# Side-chain replacements in an antibody Fv against an ArsR family regulator

The target was an ArsR family transcriptional regulator from Thermoprotei.

Target sequence: MVLKISKSNILKIILDELEEAGGAMRDKDLFEILRRDIPDLSMKEFIRYLLILEFNGCIDVSTIGENLRAVNLIKKCQEKEESSSEEES

Starting Fv, numbered sequentially along its heavy (H:) and light (L:) chains, with target residues left unprefixed: VH: EVQLQQSGAELVRAGSSVKMSCKASGYTFTSFQINWVKQRPGQGLEWIGYIYPGTGRTKYNEKFKGKTTLTVDKSSSTAYMQLRSLTSEDSAVYFCARGLNQVFPSVFLYWGQGTTLTVSS VL: DISMTQGTSSLSARLGDRVTISCRASQDIYNYVNWYQQKPDGTVSLLIYYNSNLQSGVPSRFSGSGSGTDYSLTISTLEQEDIATYFCQQDYSFPVTFGGGTKLEIK

All structures and binding effects described here were computed, not measured.

## 1. H:V103→A and L:D91→S

With H:V103→A and L:D91→S, predicted affinity fell sharply from that of the starting design. H:V103 in CDR-H3 had rested against A70, while L:D91 in CDR-L3 had held R26 through a salt bridge and a backbone hydrogen bond. The candidate could not be placed reliably, and either loss may have mattered.

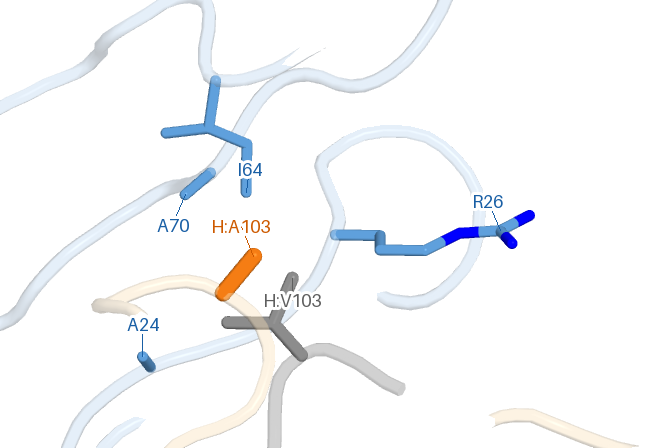
H:V103→A near A24, R26, I64 and A70, with the old side chain gray, the new one orange and target residues blue. Dashes in these pictures mark polar contacts in a single prediction; the description keeps to bonds found in a majority of the models.

## 2. H:T55→S

H:T55→S raised predicted affinity and became the current lead. Threonine at this CDR-H2 position had only packed against the helical residue E20. Serine kept that contact and added a hydrogen bond, perhaps because its hydroxyl could orient more freely.

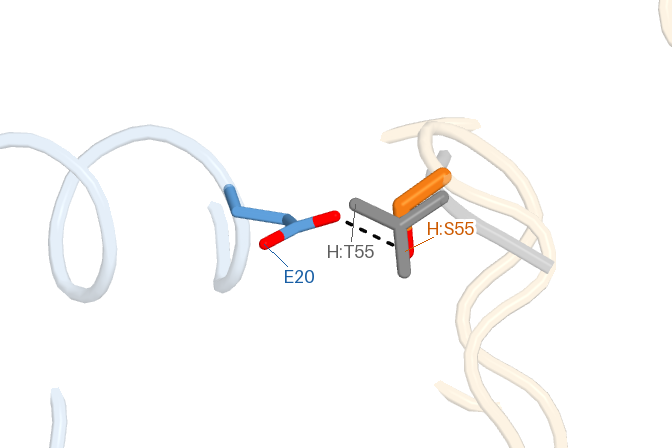
H:T55→S beside target E20.

## 3. L:Y32→F and L:F94→Y

The candidate combining L:Y32→F and L:F94→Y ranked higher, and both replacements were carried forward. In CDR-L1, L:F32 still lay against R26 and L68 but gave up tyrosine's hydrogen bond to the N67 backbone. L:Y94, like its predecessor, only grazed D29. Elsewhere, H:R57 exchanged its E20 salt bridge for one with D37, and H:S55 lost its hydrogen bond. The source of the gain was unclear.

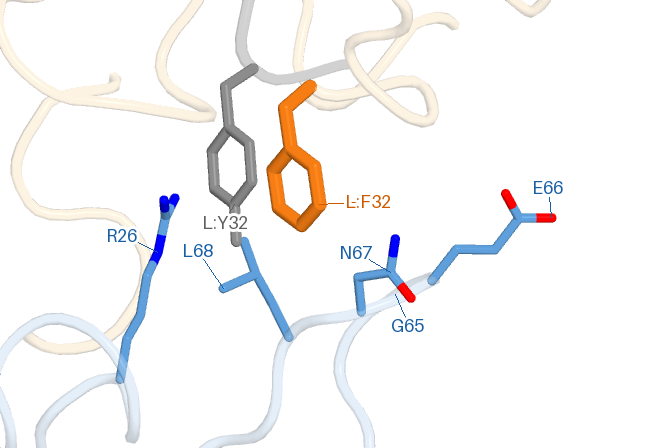
L:Y32→F with R26, G65, E66, N67 and L68.

## 4. H:Y52→L and L:Y92→I

Computed binding went down with H:Y52→L and L:Y92→I. H:Y52 had packed against A21, and L:Y92 had contacted L68 and hydrogen-bonded to K28 through its backbone. Both aliphatic substitutes hardly reached the target, suggesting that at least one site benefited from a larger aromatic side chain.

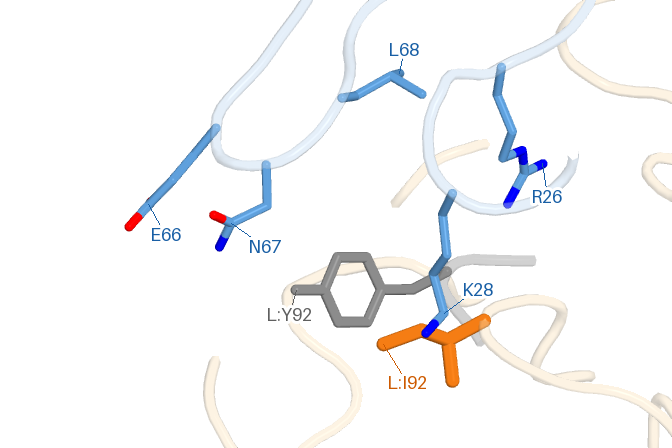
L:Y92→I with R26, K28, E66, N67 and L68.

## 5. H:Q102→I and L:F32→L

Pairing H:Q102→I with L:F32→L ranked far below the current lead. In CDR-H3, isoleucine preserved glutamine's packing against G22 and A24 but could not donate its hydrogen bond to the G22 backbone. L:L32 kept L68 and lost R26. Either change could have been responsible.

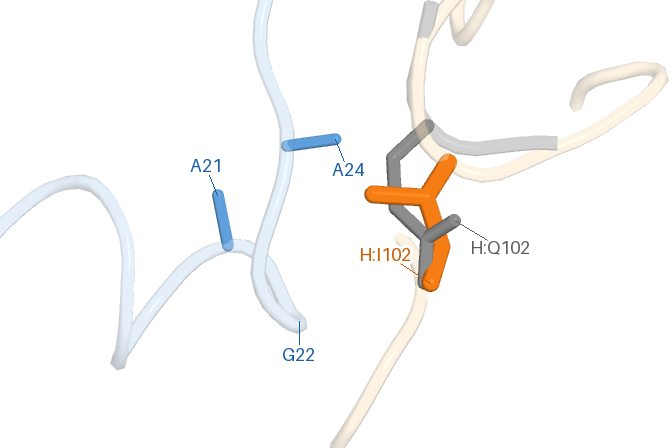
H:Q102→I beside A21, G22 and A24.

## 6. H:Q102→V

H:Q102→V alone lowered predicted affinity greatly. Valine touched A24 but lost both the packing and the hydrogen bond at G22. This target loop apparently suited a side chain long and polar enough to reach its backbone.

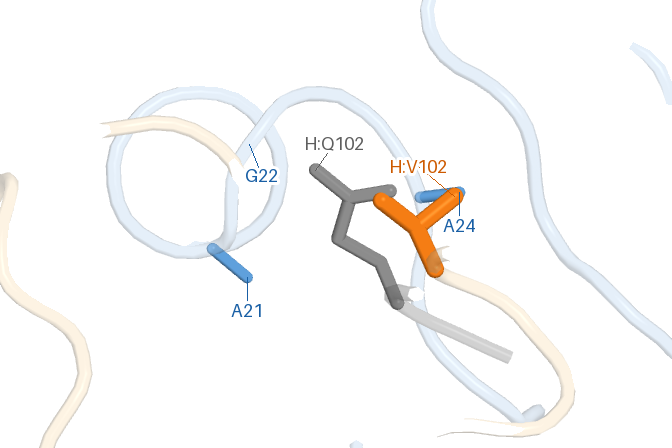
H:Q102→V beside A21, G22 and A24.

## 7. H:S55→N and L:F32→L

A large drop in computed binding followed H:S55→N with L:F32→L. Asparagine formed a hydrogen bond to E20 that serine lacked in the current lead, whereas L:L32 again lost R26. Suspicion therefore fell on the leucine, although the pair did not isolate it.

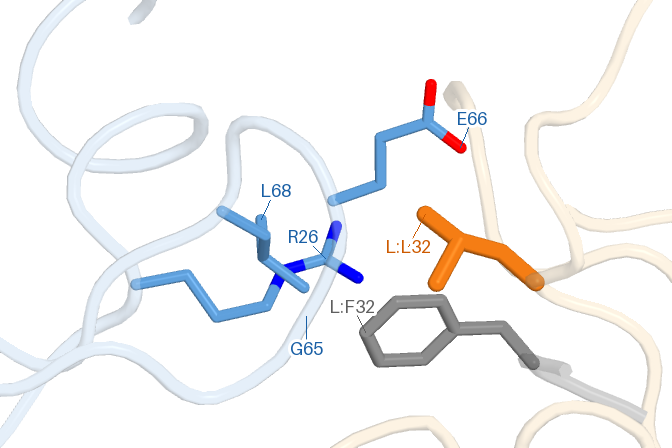
L:F32→L with R26, G65, E66 and L68.

## 8. L:Y94→T

L:Y94→T left predicted affinity essentially unchanged and was not kept. Tyrosine had merely brushed D29, and threonine made no lasting contact, consistent with a peripheral role for this CDR-L3 position.

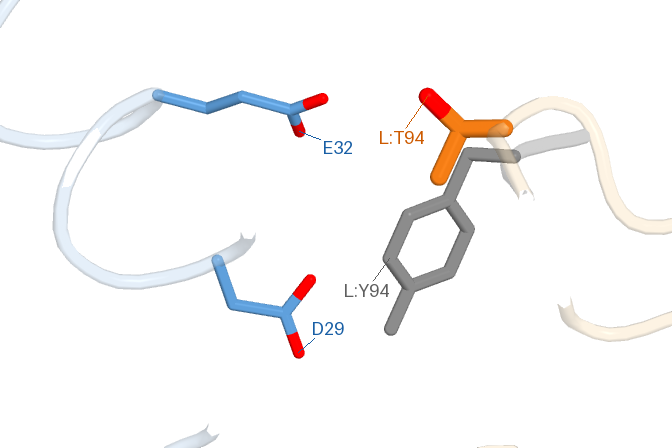
L:Y94→T near D29 and E32.

## 9. H:F104→L and L:Y30→E

Predicted affinity rose with H:F104→L and L:Y30→E, giving a new current lead. In CDR-H3, H:F104 had scarcely met R26, whereas leucine settled against the hydrophobic L68. In CDR-L1, tyrosine's contact with E66 gave way to glutamate's with N67. H:S55 and H:R57 also regained their polar bonds to E20, while the D37 salt bridge disappeared. Neither replacement could be credited alone.

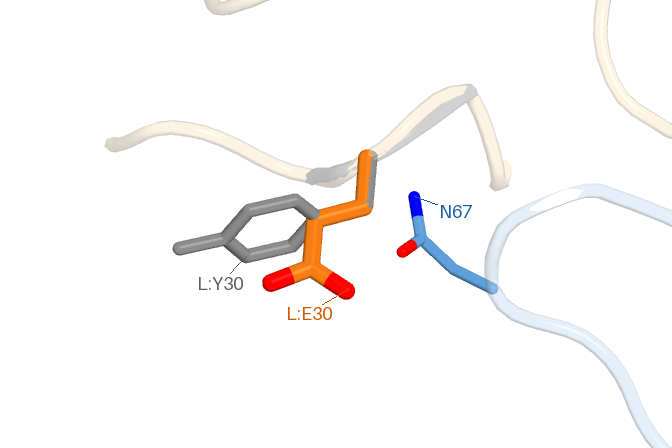
L:Y30→E beside N67, with the old binder laid onto the new pose.

## 10. H:L104→N

H:L104→N sent computed binding steeply down. Asparagine left L68 and made only glancing contact with R26, and L:Y92 lost its backbone hydrogen bond to that arginine. Since the two side chains are similar in size, polarity was the likely problem beside L68.

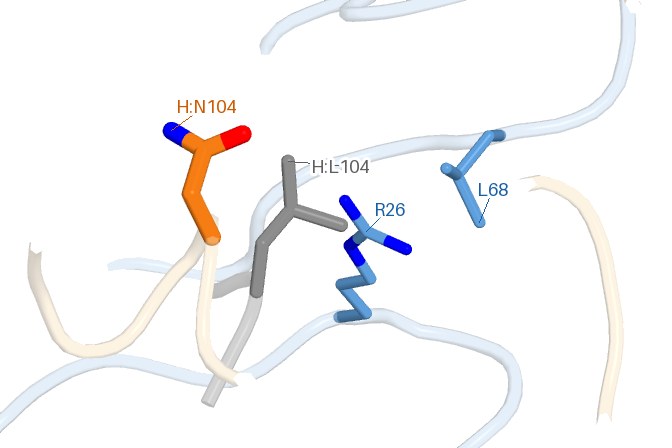
H:L104→N with R26 and L68.

## 11. H:P105→R and L:E30→Y

The candidate carrying H:P105→R and L:E30→Y ranked much lower. Proline in CDR-H3 had only skimmed D29, while arginine formed a salt bridge with it and packed against M25. L:Y30 contacted N67, as glutamate had. These contacts did not explain the fall, although removing proline might have loosened the loop.

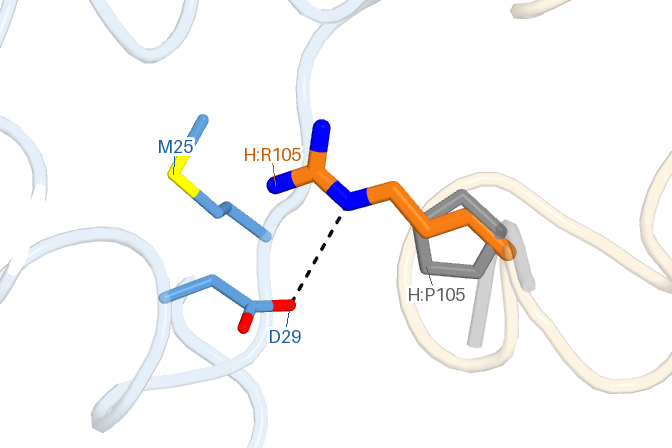
H:P105→R with M25 and D29.

## 12. H:L104→F and L:D91→H

Under H:L104→F and L:D91→H, predicted affinity fell a long way. Phenylalanine kept L68 and added I64, and histidine retained the backbone hydrogen bond to R26, while H:Y52 lost E20 and H:V103 lost M25. Removing a negative charge near R26 may have been costly, but its effect was not separated from that of the restored ring.

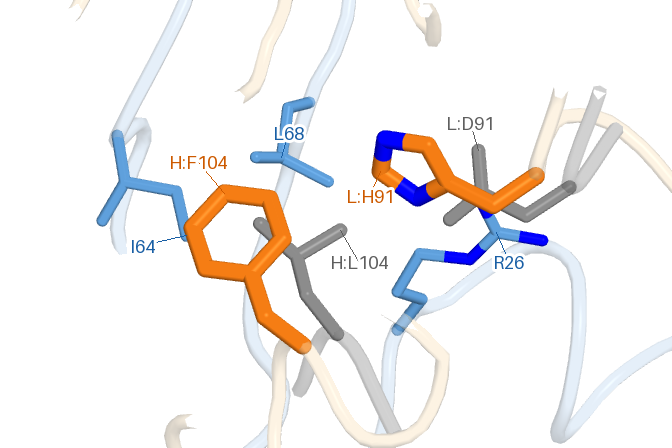
H:L104→F and L:D91→H with R26, I64 and L68.

## 13. H:S55 lead with L:F32→L

On its own, L:F32→L ranked far lower than the current lead. Phenylalanine had spanned R26, N67 and L68, but leucine contacted only K28 and L68. All three candidates with this leucine lost its position's R26 contact and fared poorly, suggesting that a flat ring lay better against the arginine.

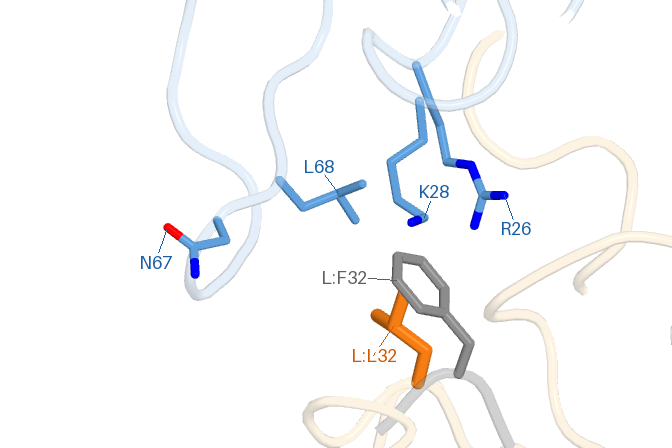
L:F32→L with R26, K28, N67 and L68.

## 14. H:Q102→M and L:Y92→W

Computed binding dropped markedly with H:Q102→M and L:Y92→W. Methionine maintained the packing against G22 and A24 without the hydrogen bond. Tryptophan preserved tyrosine's contacts and added a backbone hydrogen bond to K28. The result fitted a need for glutamine's amide, though a cost from tryptophan could not be excluded.

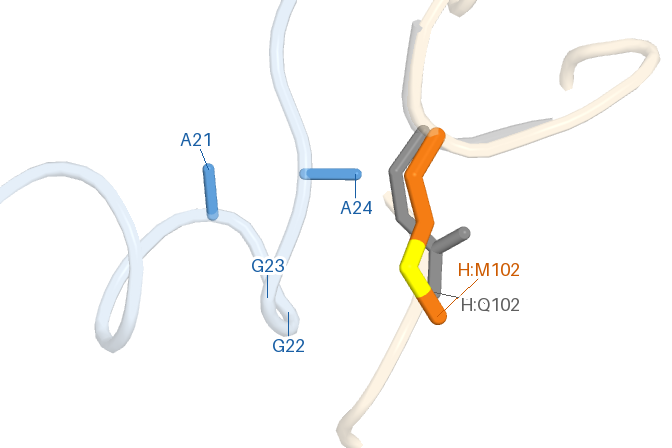
H:Q102→M with A21, G22, G23 and A24.

## 15. H:S31→L and L:D91→Q

H:S31→L together with L:D91→Q produced a large fall in predicted affinity. H:S31 in CDR-H1 had lightly touched A21 and G22, and L:D91 had hydrogen-bonded to R26 through its backbone. No dependable pose emerged, so crowding by leucine and the lost charge both remained conjectures.

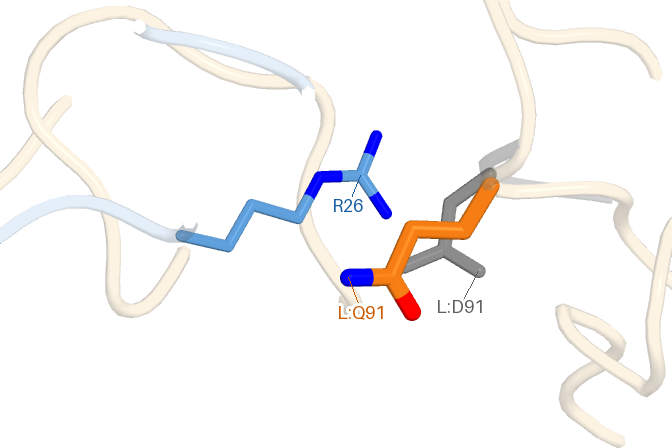
L:D91→Q near R26, with the variant laid onto the earlier design's pose.

## 16. H:V103→S and L:Y50→P

With H:V103→S and L:Y50→P, the candidate ranked far lower. H:V103 had packed against M25, R26 and A70. L:Y50 in CDR-L2 had covered G65 and L68 and hydrogen-bonded to the backbone of E66 and N67. The new binding arrangement was uncertain, but serine offers little nonpolar surface and proline cannot donate hydrogen bonds.

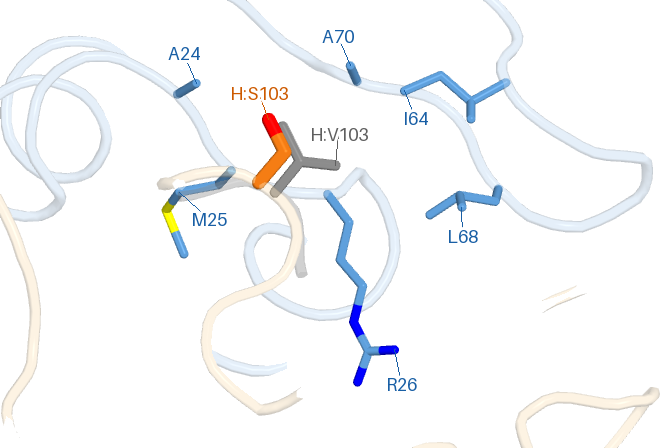
H:V103→S near A24, M25, R26, I64, L68 and A70, with the variant laid onto the earlier design's pose.

## The final design and the target's preferences

Candidate 9 was the best overall, carrying H:T55→S, H:F104→L, L:Y30→E, L:Y32→F and L:F94→Y. It ranked far above the starting design, and its interface was predicted with confidence.

Final sequence: VH: EVQLQQSGAELVRAGSSVKMSCKASGYTFTSFQINWVKQRPGQGLEWIGYIYPGSGRTKYNEKFKGKTTLTVDKSSSTAYMQLRSLTSEDSAVYFCARGLNQVLPSVFLYWGQGTTLTVSS VL: DISMTQGTSSLSARLGDRVTISCRASQDIENFVNWYQQKPDGTVSLLIYYNSNLQSGVPSRFSGSGSGTDYSLTISTLEQEDIATYFCQQDYSYPVTFGGGTKLEIK

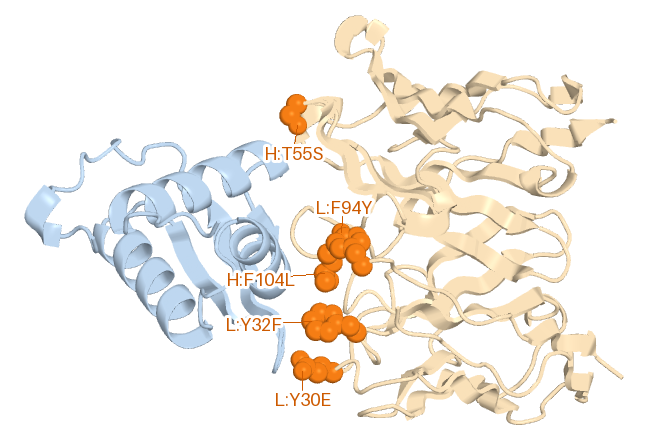
The final complex, with the target pale blue, the binder pale orange and side chains differing from the start as orange spheres.

The predictions most clearly favored glutamine at H:102 to hydrogen-bond with the G22 backbone, an aromatic ring at L:32 across R26 and L68, and a nonpolar side chain at H:104 against L68. At the acidic helix, they favored serine over threonine at H:55 beside E20, with H:R57, which was never varied, pairing with E17 and E20.

Evidence from paired replacements, and thus less certain, supported keeping H:V103 against M25, R26 and A70, L:D91 near R26, and the tyrosines at H:52, L:50 and L:92. The same caution applied to H:P105 and L:E30, whereas L:94 appeared tolerant.

The modelled results argued against aliphatic residues at H:102, leucine at L:32 and a polar amide at H:104. They also gave no reason to trust added contacts alone, since candidates that gained a hydrogen bond or salt bridge could still rank far lower.